# Substitutions in an antibody Fv against an MTTase N-terminal domain

Target, the MTTase N-terminal domain of tRNA-2-methylthio-N(6)-dimethylallyladenosine synthase: RGLHVITWGCQMNVYDSARMTDVLRPLGYHPVDTPDTADMVILNTCHIRDRAAEKVFSELGRLRLVKEARATEGQQTVLAVAGCVAQAEGKEILARAPFVDIVLGPQTYHRLPEMVARAAR

Starting Fv: VH: QVQLVQSGAEVKKPGASVKVSCKASGYTFTSYLMNWVRQAPRQGLEWMGMILPEDGDARYAQKFKDRVTMTRDTSTSTVYMELSSLRSEDTAVYYCARALEVTSEDYTSYWGQGTLVTVSS VL: DIVMTQTPLSLSVTPGQPASISCRSSESLLQFNGVIVLYWYLHKPGQPPQLLIYLASERASGVPDRFSGSGSGTDFTLKISRVEAEDVGVYYCMQGKRIPFTFGGGTKVEIK

The site comprised target strand residues T7 and W8, helical residues including Q11, M12, V14, Y15, R19, D22, E59 and R62, and loops bearing G9, C10, C46 to R49 and Q107. Binder residues are labelled heavy or light, and numbering runs sequentially along each chain. All structures and binding effects described here were computed, and none was measured.

## Step 1: heavy E54→K, heavy A99→L, light I99→L

Together, these substitutions were predicted to destabilize the complex slightly, so the starting Fv remained the incumbent. Heavy L99, although larger than alanine, only grazed target Q11. Light L99 kept the packing on target V14, and heavy 54 stayed at the fringe of target Q107.

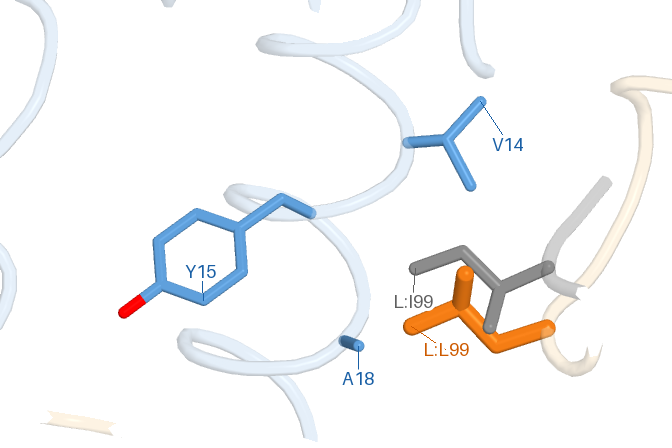
Light I99→L near target V14, Y15 and A18, with the old side chain gray, the new one orange and target residues blue. Throughout, dashed lines are the polar contacts of just the one model drawn; the text follows the consensus of the predictions, so the two can differ.

## Step 2: heavy E101→L

This substitution was predicted to destabilize the complex greatly and was dropped. The glutamate had only brushed target C10 and M12, yet leucine left no reliable binding pose. Those contacts did not explain the loss, though the glutamate may have supported the shape of CDR-H3.

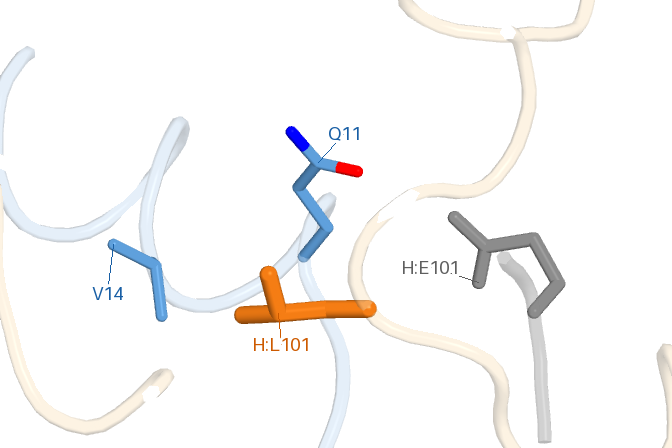
Heavy E101→L with target Q11 and V14, the old binder overlaid on the new pose.

## Step 3: heavy L100→Q, light Q31→S, light F101→H

A large predicted destabilization ruled out this set. Light Q31 had hydrogen-bonded to the backbone of target T7 and G9, light F101 had rested on target Q11 and V14, and heavy L100 had made little contact. The variant could not be placed confidently. Serine may have been too short to reach the backbone, but no substitution was isolated.

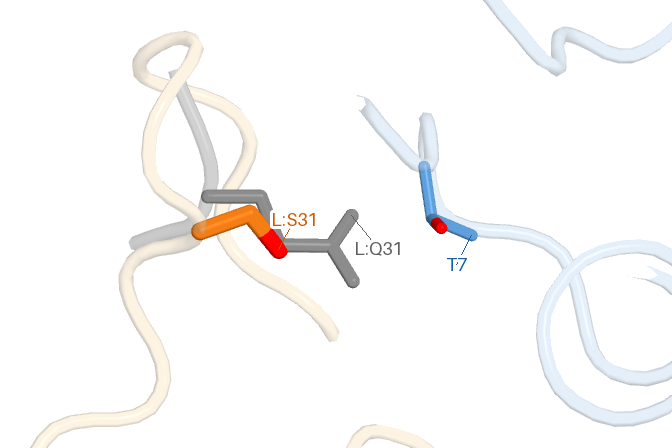
Light Q31→S with target T7, the old binder overlaid on the new pose.

## Step 4: heavy Y107→H

Histidine left predicted stability about unchanged, and the incumbent stood. Neither ring held a steady contact with the target, which probably explained the tolerance.

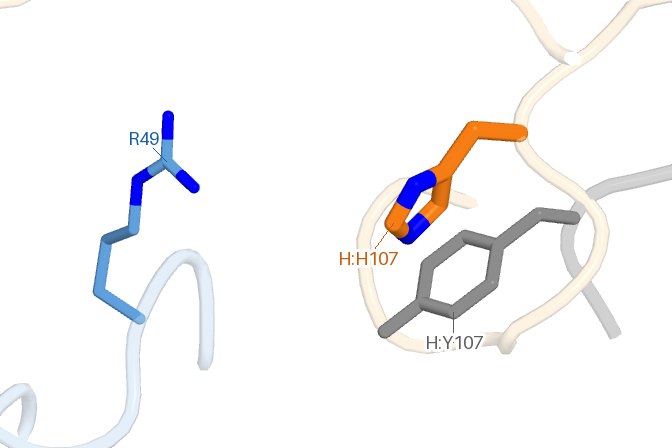
Heavy Y107→H with target R49.

## Step 5: heavy T30→S

This substitution was predicted to be roughly neutral and was not kept. Both threonine and serine barely reached target Q107, so the lost methyl group apparently contributed little.

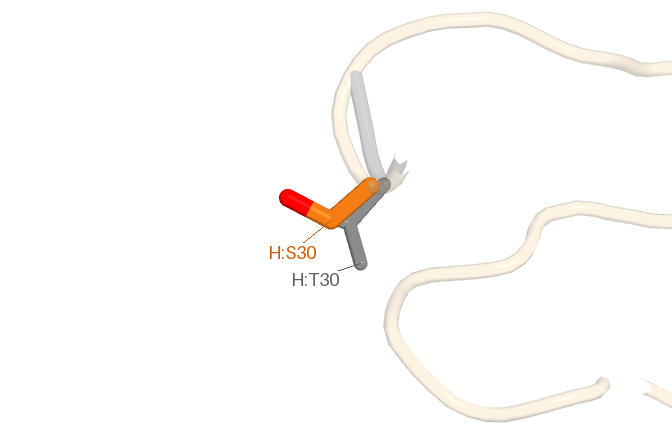
Heavy T30→S, with no target residue near enough to draw.

## Step 6: heavy E54→K, heavy D57→Y, light V35→I

The trio was predicted to stabilize the complex and became the incumbent. Heavy K54 packed against target Q107 and hydrogen-bonded to it. Heavy Y57 gave up the aspartate's salt bridge to target R19 and hydrogen bond to target Y15, but lay against both and reached target D22 with a new hydrogen bond. Light I35, like valine, met target I48.

Tyrosine's broad ring and polar tip plausibly suited this partly aromatic, partly charged surface. Credit belonged to the group, however, and the same lysine had made little contact in step 1.

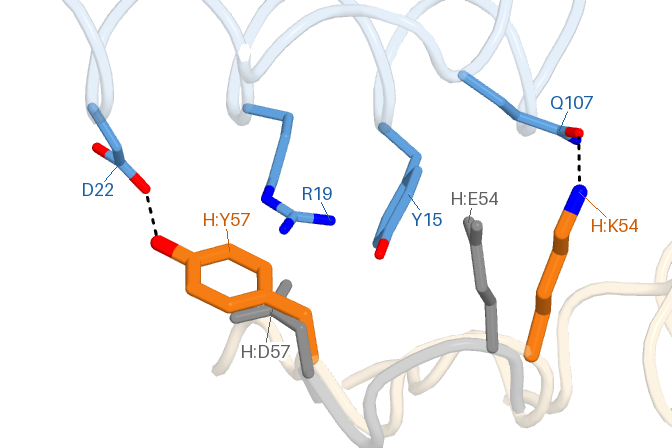
Heavy D57→Y and E54→K with target Y15, R19, D22 and Q107.

## Step 7: heavy A99→D, heavy E101→V, light V37→P

These changes were predicted to destabilize the complex severely and were discarded. In the incumbent, heavy A99 sat against target Q11, heavy E101 met target M12, and light V37 skimmed target G9. No trustworthy pose emerged afterward. A buried charge, the lost glutamate or a proline-distorted loop could each have been responsible.

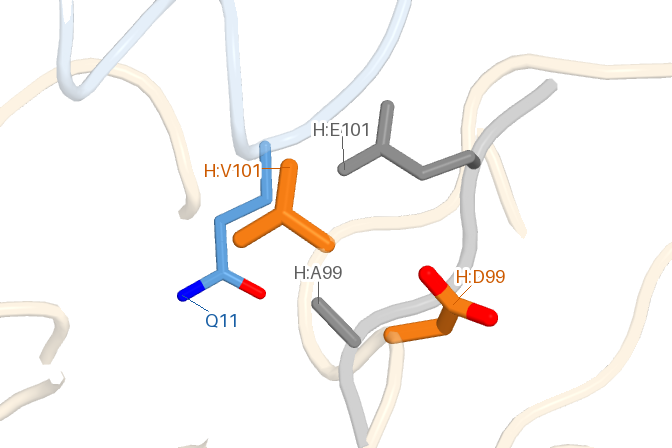
Heavy E101→V and A99→D with target Q11, the old binder overlaid on the new pose.

## Step 8: heavy Y57→K, light Q31→L, light I99→Y

The prediction was strong destabilization, leaving the incumbent in place. Heavy K57 lost the packing on target Y15 and R19 and the bond to target D22. Light L31, lacking an amide, lost the bonds to the backbone of target T7 and G9. Light Y99 added contact with target A18, while the bond from heavy N35 to target Q11 disappeared.

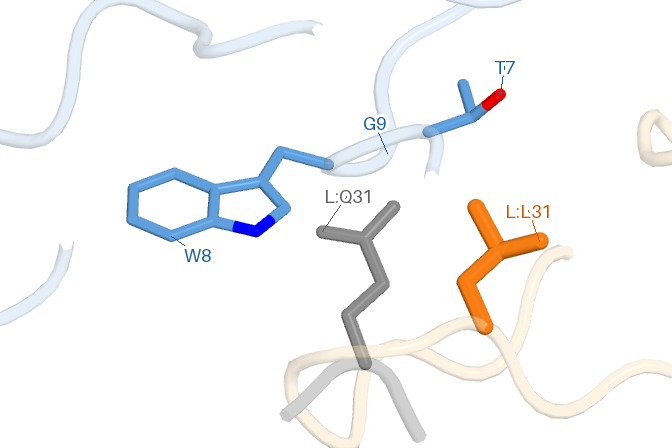
Light Q31→L with target T7, W8 and G9.

## Step 9: heavy V102→Y, light F32→R, light K97→R

Predicted to stabilize the complex, all three substitutions were carried forward. Light R32 kept phenylalanine's packing on target W8 and R62 and formed a salt bridge with target E59, despite the nearby positive charge of target R62. Heavy 102 shifted from target C10 and I48 to target C46 and C84. Light 97 still made only glancing contact with target V14.

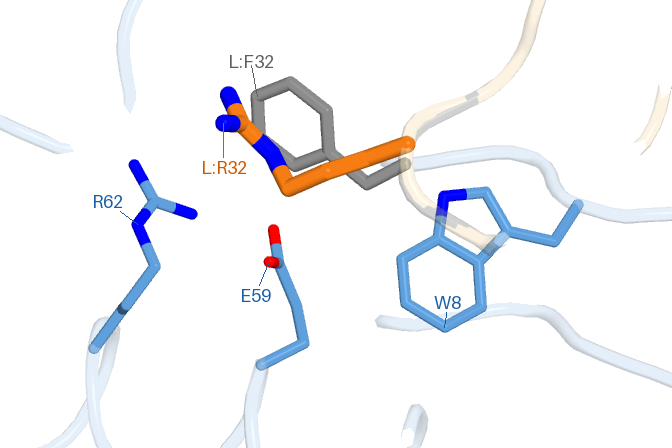
Light F32→R with target W8, E59 and R62.

## Step 10: light R32→F

On its own, this reversion was predicted to destabilize the complex greatly, so arginine stayed. Phenylalanine packed against target W8, E59 and R62 but could not form the salt bridge. The charge pair therefore seemed to outweigh any repulsion from target R62.

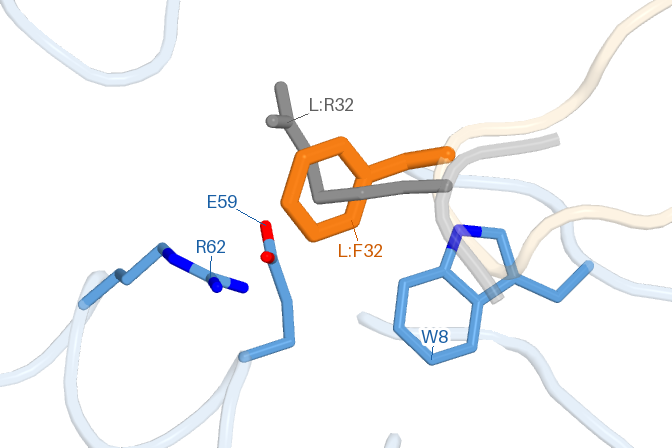
Light R32→F with target W8, E59 and R62.

## Step 11: heavy D55→F, heavy Y57→R, light R97→W

This combination was predicted to destabilize the complex and was set aside. Heavy F55 traded a hydrogen bond to target Y15 and a salt bridge to target R19 for packing on target Q107. Heavy R57 lost the bond to target D22 and brought positive charge beside target R19, probably a poor match with the neighbouring acid gone. Light W97 hardly touched the target.

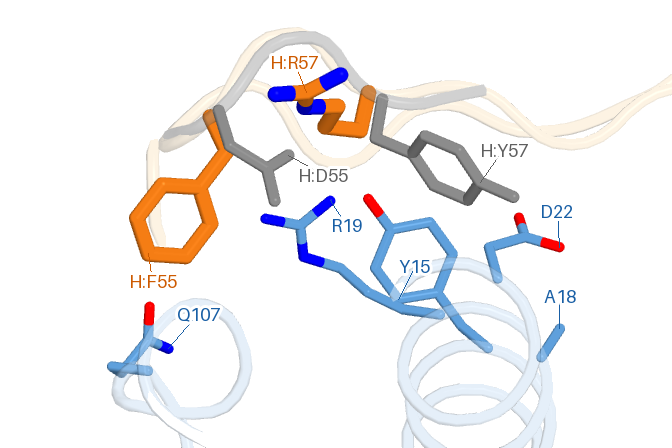
Heavy Y57→R and D55→F with target Y15, A18, R19, D22 and Q107.

## Step 12: heavy Y57→D, heavy Y102→V, light R32→F

Restoring these starting residues was predicted to destabilize the complex, and the incumbent held. Heavy D57 regained its salt bridge to target R19 but lost target D22, heavy V102 returned to target C10 and I48, and light F32 forfeited the charge pair with target E59. The penalty was smaller than for light R32→F alone, so it did not establish that either tyrosine helped.

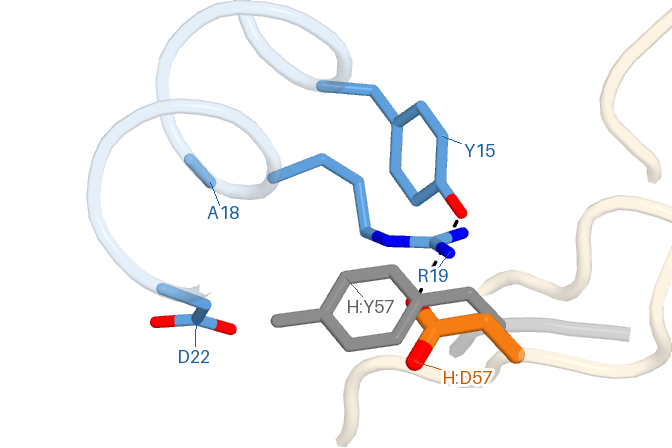
Heavy Y57→D with target Y15, A18, R19 and D22.

## Step 13: light F101→L

Predicted stability scarcely moved, and phenylalanine was retained. Leucine kept the contact with target Q11 while losing target V14, suggesting that a smaller hydrophobic side chain could suffice.

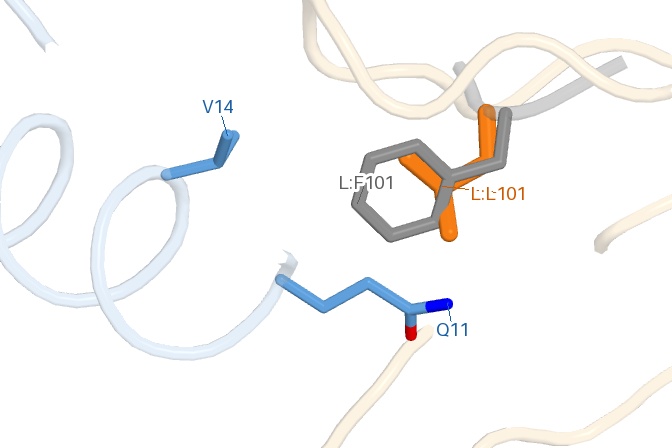
Light F101→L with target Q11 and V14.

## Step 14: heavy K54→E, heavy Y57→D, light R32→F

These reversions were predicted to destabilize the complex and were not adopted. Heavy 54 packed against target Q107 with either charge. Heavy D57 again exchanged the bond to target D22 for a salt bridge to target R19. Given step 10, losing the bridge from light R32 to target E59 was the likeliest cause.

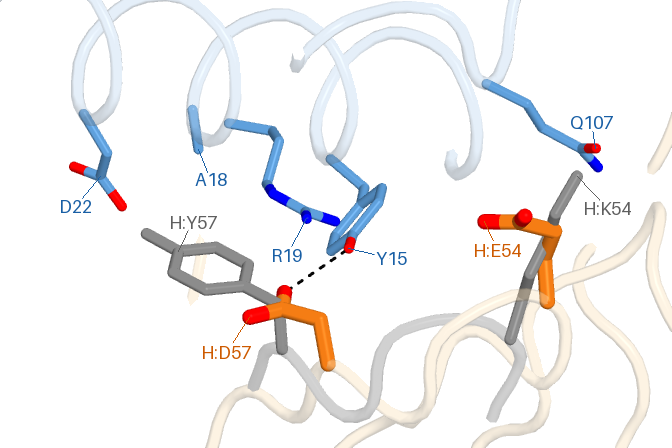
Heavy Y57→D and K54→E with target Y15, A18, R19, D22 and Q107.

## Step 15: heavy L100→G

Glycine was predicted to stabilize the complex and entered the incumbent. Leucine had barely met target C10, and glycine made no steady contact, so direct interactions did not explain the gain. Removing the side chain may have let CDR-H3 settle more comfortably.

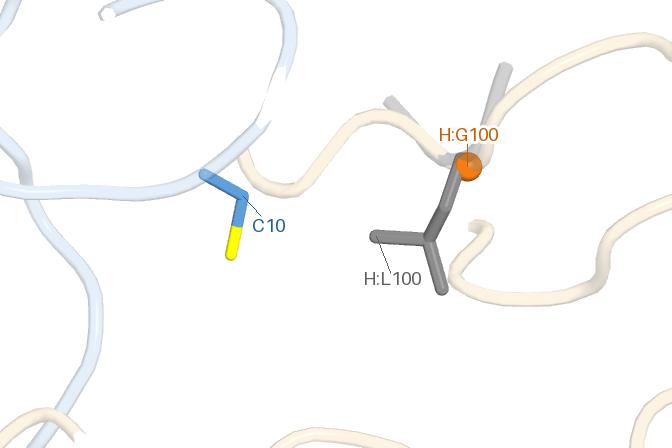
Heavy L100→G with target C10.

## Step 16: light I99→Y

Tyrosine brought a predicted destabilization and was rejected. It kept the packing on target V14 and added a hydrogen bond to the backbone of target Y15, but heavy Y57 lost its own backbone hydrogen bond with that residue. The larger ring may have disturbed the adjacent CDR-H2 contacts.

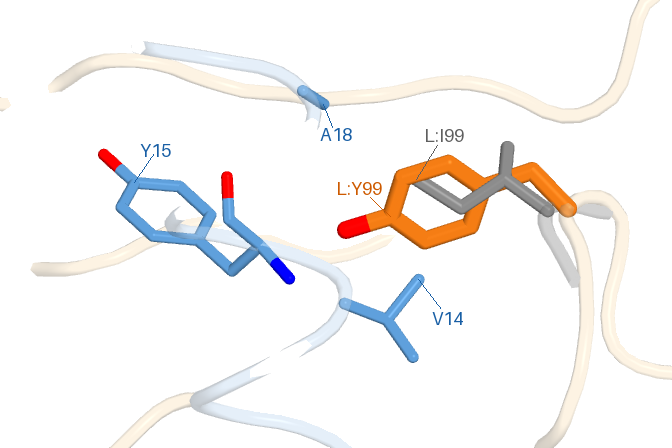
Light I99→Y with target V14, Y15 and A18.

## The final design

The best design came from step 15 and was predicted to form a far more stable complex than the start. It carried heavy E54→K, D57→Y, L100→G and V102→Y, with light F32→R, V35→I and K97→R.

Final Fv: VH: QVQLVQSGAEVKKPGASVKVSCKASGYTFTSYLMNWVRQAPRQGLEWMGMILPKDGYARYAQKFKDRVTMTRDTSTSTVYMELSSLRSEDTAVYYCARAGEYTSEDYTSYWGQGTLVTVSS VL: DIVMTQTPLSLSVTPGQPASISCRSSESLLQRNGIIVLYWYLHKPGQPPQLLIYLASERASGVPDRFSGSGSGTDFTLKISRVEAEDVGVYYCMQGRRIPFTFGGGTKVEIK

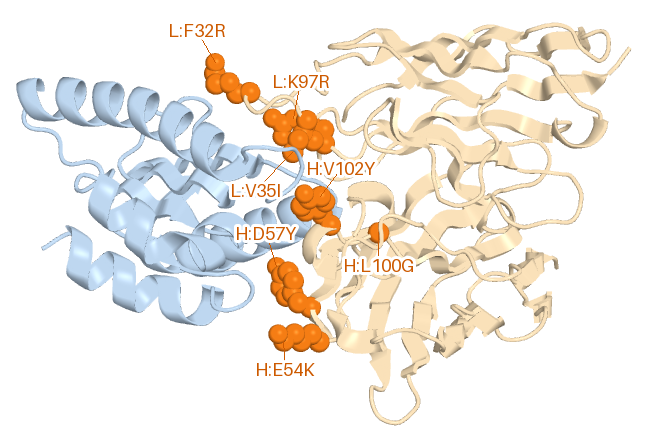
The final complex, with the target pale blue, the binder pale orange and side chains that differ from the start as orange spheres.

## What this target wants from a binder

The predictions most clearly favored arginine at light 32, lying against target W8 and pairing with target E59, and glycine over leucine at heavy 100. Single substitutions supported both.

Other preferences were inferred from contacts and grouped changes. Hydrophobic heavy L33, M50 and L52 surrounded target Y15, joined by heavy Y57. Opposite charges paired heavy D55 with target R19 and heavy R59 with target D22. Amides at heavy N35 and light Q31 bonded to target Q11 and the target G9 backbone, respectively. Nonpolar light I99 and F101 covered target V14, while heavy Y102 and light I35 flanked target I48.

The predictions disfavored leucine at heavy 101 and tyrosine at light 99. They also went against sets that enlarged heavy A99, removed the light Q31 amide or put positive charge at heavy 57 near target R19. Heavy 30, heavy 107 and light 101 tolerated the modest single changes tried, without predicted gain.